Student: One loop tyrosine stands out at this site, meeting the nanobody's CDR1, CDR2 and framework alike. It belongs to the target, immunity protein 10 of a polymorphic toxin system from Betaproteobacteria.

Target sequence: MHLHTKISFSAFDERYEMAFLYCYDKQKNYCFSLSRLPDEDYIEIMVLDQVIHRVQDLDFRLQADNILVCLDNATAAELDHIAEYRIQFQLPEESRDSLIAALQAIFAGKQGLQIDGTYLTK

Starting nanobody: QVQLVESGGGLVQAGGSLRLSCAASGRTKRIYTMGWFRQAPGKEREFVAAILLYVGRAYYADSVKGRFTISRDNAKNTVYLQMNSLKPEDTAVYYCAAMTRLSSYFRLPSEYAYWGQGTQVTVSS

Predicted complex (target, then binder):
Amino acid sequence: MHLHTKISFSAFDERYEMAFLYCYDKQKNYCFSLSRLPDEDYIEIMVLDQVIHRVQDLDFRLQADNILVCLDNATAAELDHIAEYRIQFQLPEESRDSLIAALQAIFAGKQGLQIDGTYLTK
Amino acid sequence: QVQLVESGGGLVQAGGSLRLSCAASGRTKRIYTMGWFRQAPGKEREFVAAILLYVGRAYYADSVKGRFTISRDNAKNTVYLQMNSLKPEDTAVYYCAAMTRLSSYFRLPSEYAYWGQGTQVTVSS
Repeated sequence: MHLHTKISFSAFDERYEMAFLYCYDKQKNYCFSLSRLPDEDYIEIMVLDQVIHRVQDLDFRLQADNILVCLDNATAAELDHIAEYRIQFQLPEESRDSLIAALQAIFAGKQGLQIDGTYLTK
Repeated sequence: QVQLVESGGGLVQAGGSLRLSCAASGRTKRIYTMGWFRQAPGKEREFVAAILLYVGRAYYADSVKGRFTISRDNAKNTVYLQMNSLKPEDTAVYYCAAMTRLSSYFRLPSEYAYWGQGTQVTVSS
């Protein structure tokens, strides 16, 4: 699935006591989001603002202006049967480190996060 | 440990408007979603609207879409329901509810841990 999104994120929001990434495509009316509570041992995936599934690890690659997510078939079946996402976004340069911090908090103690050099050099 | 207080209900003629408020107090951390439900006499409690507080995304029942708007003021721990173009079938007790576990099933009353006492909305023809 190819999404063109506005993103929101936090490494730790004191009001919600969680880390999250929320990607919304207005044209498709489709969301892809991740959340992590610091006292839980799973990442929660939500799609369409309605369907959730919890995973231990997640294949997630951050590139300069997009995110690649690969779900295994079992995870995709528990959601909306979509296994591959290309999530395009735009982010002000001053917010780029904050996105890294949010992803590091979500993936704390978990595998599958890759942050490409093309993101780091911008 | 969370208290929810609704206000703004009352009697209004068909075609009129009302604005409901729901103020949350107590241990308000980790309130992820707030919703409005309504119940008419002899009917089941039904979903009206919800807002995901951490991103401000709003959802509506089909019967109110385009007429009602849910909004938030996180600094005041308050959500609002602006109700326009009211119809007699909107007559009900309106309940505010809060979800303290992260869940996408915001249309289901069972997903909400805390409930207000309700405020009556009566729409005369």

Tutor: That is target Y16, numbering each chain sequentially rather than by an antibody scheme. All structures and outcomes here are computed, with none confirmed by experiment. Each round mutates the baseline, the best nanobody so far.

Student: Binder R30 in CDR1 forms a salt bridge with target E17 and a backbone hydrogen bond with target R15. What does R30->Y do?

Tutor: Predicted binding is weaker, and no reliable pose emerges. Losing the positive charge beside E17 is a plausible cause.

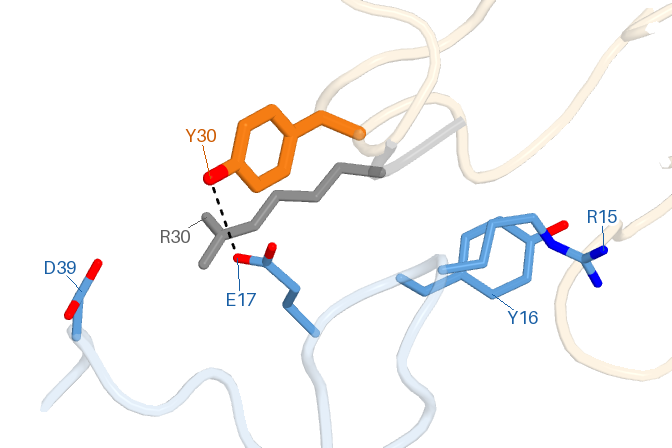
R30->Y is shown near target R15, E17 and D39, with the old side chain gray, the new one orange and target residues blue. These views use one predicted model apiece and draw its polar contacts as dashes; the text goes by what most predictions agree on, which may be fewer bonds.

Student: In CDR2, L53 rests against target Y16 and hydrogen-bonds to it through the backbone. How does L53->M fare?

Tutor: It is predicted to impair binding. The nanobody's placement becomes uncertain, so contacts cannot explain why.

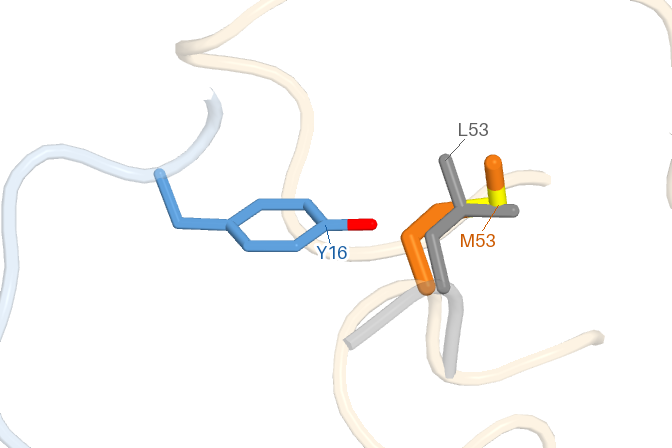
L53->M is overlaid on the baseline pose beside target Y16.

Student: And L53->I, against the same tyrosine?

Tutor: Predicted binding weakens, again without a dependable pose. Isoleucine branches nearer the backbone, so shape may matter as well as hydrophobicity.

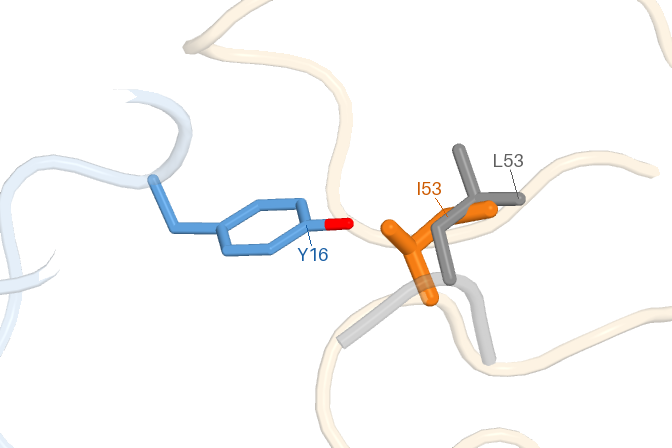
L53->I is overlaid on the baseline pose beside target Y16.

Student: R101 in CDR3 lies near target R54, another positive charge. What about R101->Y?

Tutor: The mutation is predicted to impair binding and leaves the complex uncertain. Removing an apparent repulsion is not enough, and the contacts do not reveal what the arginine contributes.

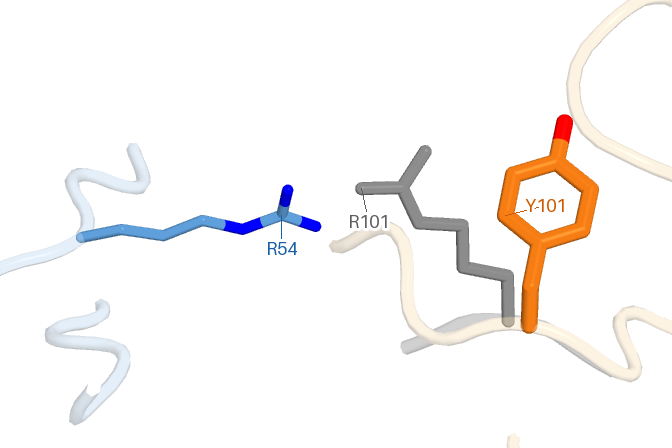
R101->Y is placed on the baseline pose near target R54.

Student: R57 in CDR2 hydrogen-bonds to target Y22, Y24 and N29 and forms a salt bridge with D49. What follows from R57->Y?

Tutor: Weaker predicted binding follows, with no trustworthy pose. Tyrosine probably cannot replace a charged group that donates hydrogen bonds in several directions.

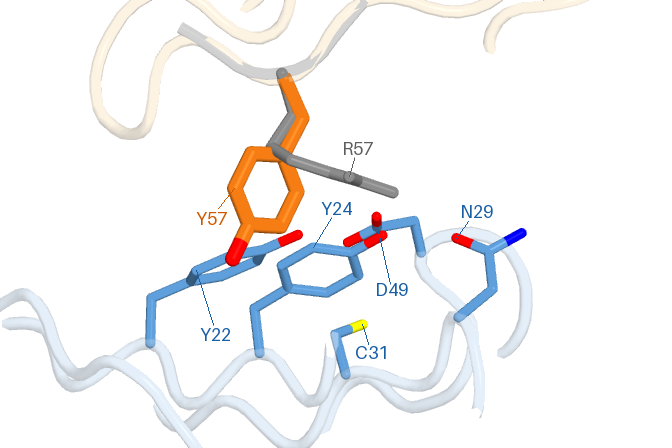
R57->Y is overlaid on the baseline pose among target Y22, Y24, N29 and D49.

Student: Back at the leucine on target Y16, what does L53->R do?

Tutor: It is predicted to impair binding, and the docking is unclear. A long, charged side chain may be a poor substitute for compact leucine against that ring.

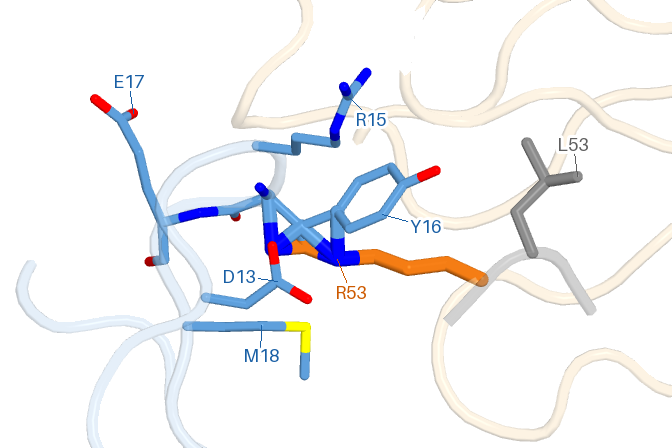
L53->R is shown with target R15, Y16, E17 and M18.

Student: V55 in CDR2 sits against target F20 and Y22. How about V55->P?

Tutor: Predicted binding is weaker, with no settled pose. Proline restricts the backbone and removes its amide hydrogen, which might distort CDR2.

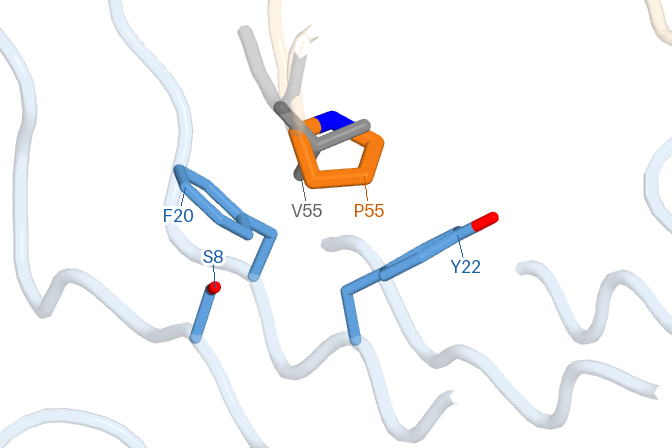
V55->P is placed on the baseline pose near target F20 and Y22.

Student: And R30->P, at the arginine that pairs with target E17 and bonds to the R15 backbone?

Tutor: This is predicted to impair binding too, leaving the placement doubtful. Proline, like tyrosine, gives up the salt bridge, which suggests that the charge matters.

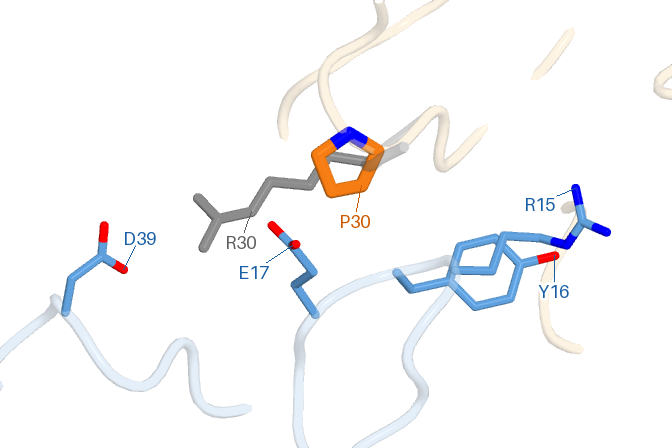
R30->P is overlaid on the baseline pose near target R15, E17 and D39.

Student: R57->G removes the side chain that reaches target Y22, Y24, N29 and D49. What happens?

Tutor: Predicted binding is weaker and the pose unreliable, presumably because that polar network is gone. The starting nanobody remains the baseline.

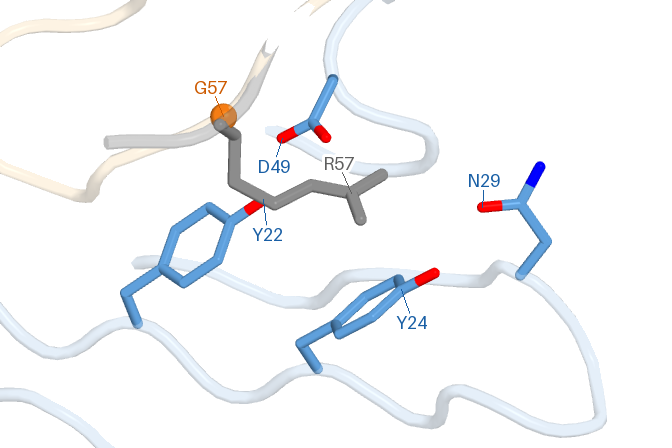
R57->G is placed on the baseline pose among target Y22, Y24, N29 and D49.

Student: Y54 in CDR2 lies against target Y16, M18 and F20. What does Y54->M do?

Tutor: Predicted binding is much stronger, and this becomes the baseline. M54 keeps those partners and adds a backbone hydrogen bond to Y16. Binder R57 shifts from target Y22 and Y24 toward N29 and D49, while binder L102 meets target E44 and binder S104 leaves target M46. Flexible methionine may fit the hydrophobic patch better, letting neighboring residues resettle.

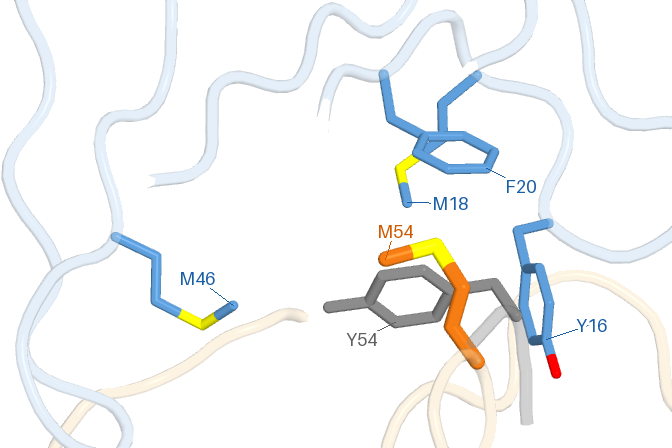
Y54->M is shown with target Y16, M18, F20 and M46.

Student: Y59 in CDR2 leans on target D49 and hydrogen-bonds to its backbone. What about Y59->K?

Tutor: It is predicted to impair binding severely, and no credible pose remains. Lysine could complement the aspartate's charge, but the ring and its hydroxyl apparently matter more.

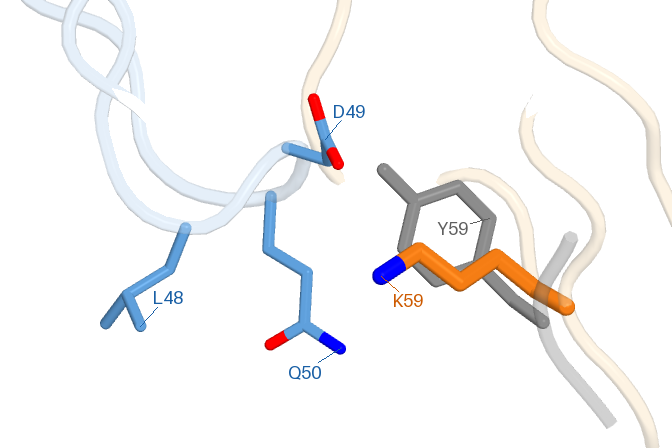
Y59->K is shown beside target L48, D49 and Q50.

Student: Binder R57 now hydrogen-bonds to target N29 and to the backbone of N29, L48 and D49. How does R57->M fare?

Tutor: Predicted binding is weaker. M57 only grazes target Y22, C31 and L48, although binder T33 gains a hydrogen bond to target Q50. Together with tyrosine and glycine, this suggests that the position needs arginine's hydrogen-bond donors.

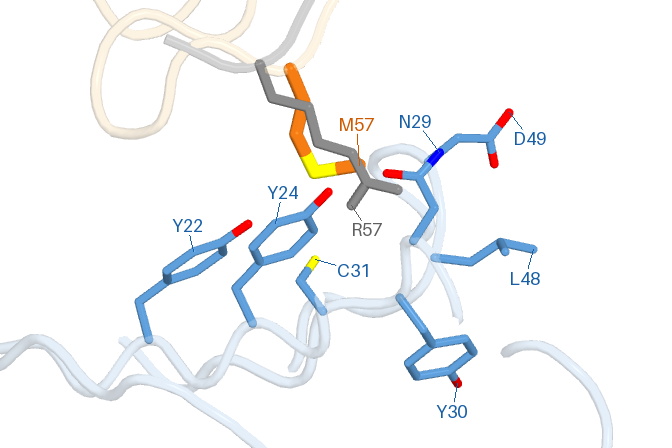
R57->M is shown among target Y22, N29, C31, L48 and D49.

Student: Binder L53 still touches target Y16. What does L53->M do with M54 next door?

Tutor: Here too it is predicted to impair binding. M53 keeps the packing and backbone bond with Y16, but binder R57 stops resting on target D49, and binder R101 moves away from target R54. The cost may be indirect, though these contacts do not settle it.

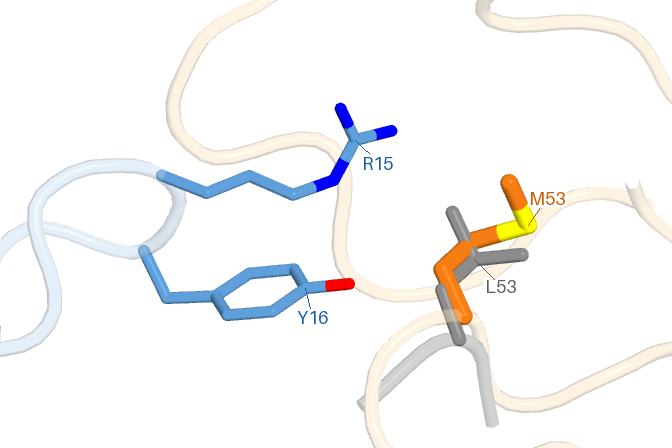
L53->M is shown beside target R15 and Y16.

Student: F106 in CDR3 now rests on target Q50. What comes of F106->Y?

Tutor: It is predicted to improve binding and joins M54 in the baseline. Y106 keeps Q50 while also touching and hydrogen-bonding to target D49. The added hydroxyl probably suits this polar loop without sacrificing the ring's packing.

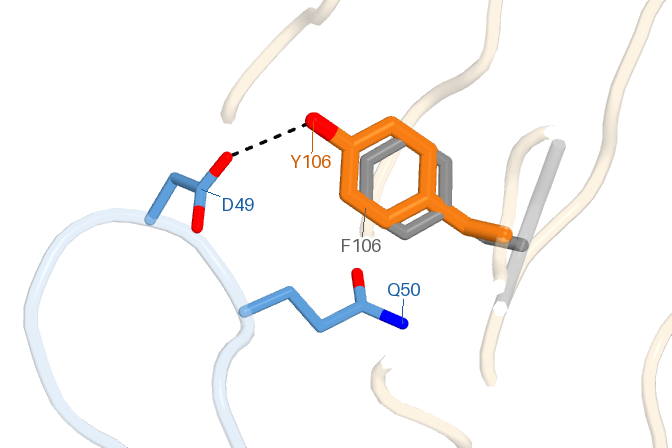
F106->Y is shown with target D49 and Q50.

Student: Binder V55 now contacts target Y22. And V55->L?

Tutor: Predicted binding is essentially unchanged, so valine stays. L55 still touches Y22. Binder T33 and L102 gain contacts with target Q50, and binder R101 with target Y42, but binder R57 loses its packing on target Y24 and its bonds to the N29 and D49 backbones. The gains and losses may cancel.

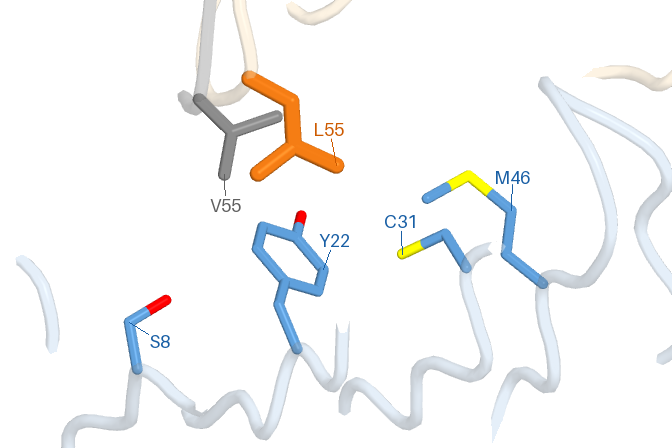
V55->L is shown near target S8, Y22, C31 and M46.

Student: L53->F puts a ring where leucine meets target Y16. What is the result?

Tutor: Predicted binding is far weaker, with no convincing pose. The ring may be too bulky, and the other substitutions here also point to a preference for leucine's shape.

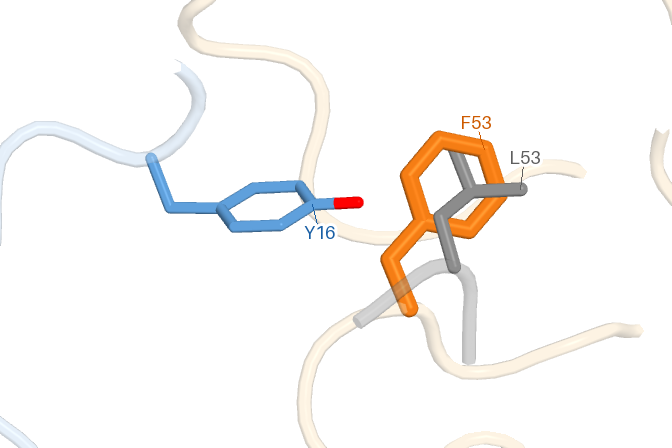
L53->F is overlaid on the baseline pose beside target Y16.

Student: L52 in CDR2 touches target M46. What does L52->Y do?

Tutor: Predicted binding is stronger, so Y52 enters the baseline. It keeps M46 and reaches target Y22, while binder T33 and L102 gain contacts with target Q50. The larger ring likely covers more of the target's strand surface.

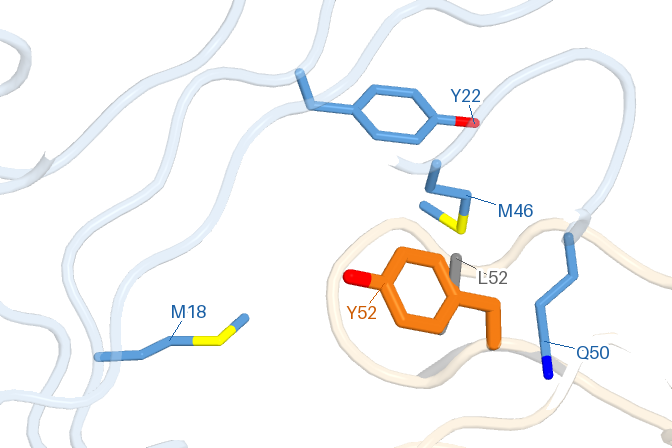
L52->Y is shown among target M18, Y22, M46 and Q50.

Student: With that ring against target Y22 and M46, what about Y52->S?

Tutor: It is predicted to impair binding greatly, and the pose becomes uncertain. Serine keeps a hydroxyl but is probably too small to reach either partner, so Y52 stays.

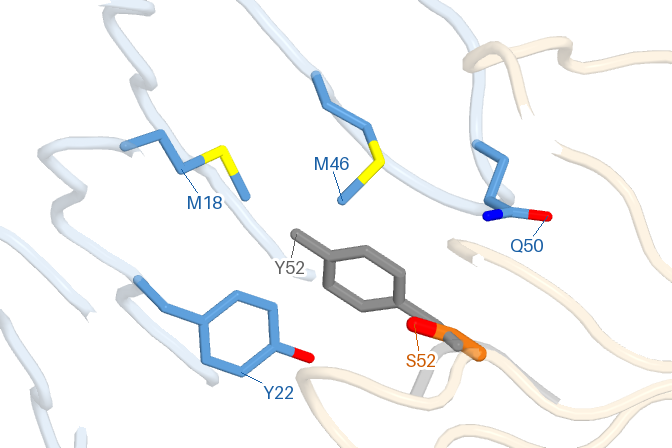
Y52->S is shown among target M18, Y22, M46 and Q50.

Student: Which design comes out best overall?

Tutor: It is L52->Y + Y54->M + F106->Y, with a confidently modelled interface and much stronger predicted binding than the start.

Final nanobody: QVQLVESGGGLVQAGGSLRLSCAASGRTKRIYTMGWFRQAPGKEREFVAAIYLMVGRAYYADSVKGRFTISRDNAKNTVYLQMNSLKPEDTAVYYCAAMTRLSSYYRLPSEYAYWGQGTQVTVSS

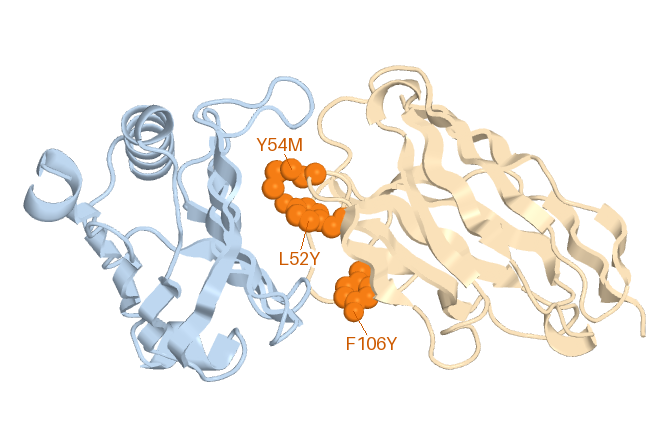
The final complex shows the target in pale blue and the binder in pale orange, with side chains that differ from the start as orange spheres.

Student: So what does this target want from a binder?

Tutor: The predictions favor a closely fitted hydrophobic stretch in CDR2: a large ring at 52 over target Y22 and M46, leucine at 53 against target Y16, and flexible methionine at 54 across target Y16, M18, F20 and Y22. Position 55 accepts valine or leucine.

Around that core, they favor specific polar partners. Binder R30 pairs with target E17 and D39, binder R57 donates hydrogen bonds to target N29 and the L48 and D49 backbone, and binder tyrosines at 59 and 106 combine packing and hydrogen bonding on the target loop holding D49 and Q50.

They disfavor proline at 30 or 55, serine at 52, lysine at 59, and every replacement tried for binder L53 or R57. They also favor arginine over tyrosine at 30 and 101, despite the like charge that R101 faces.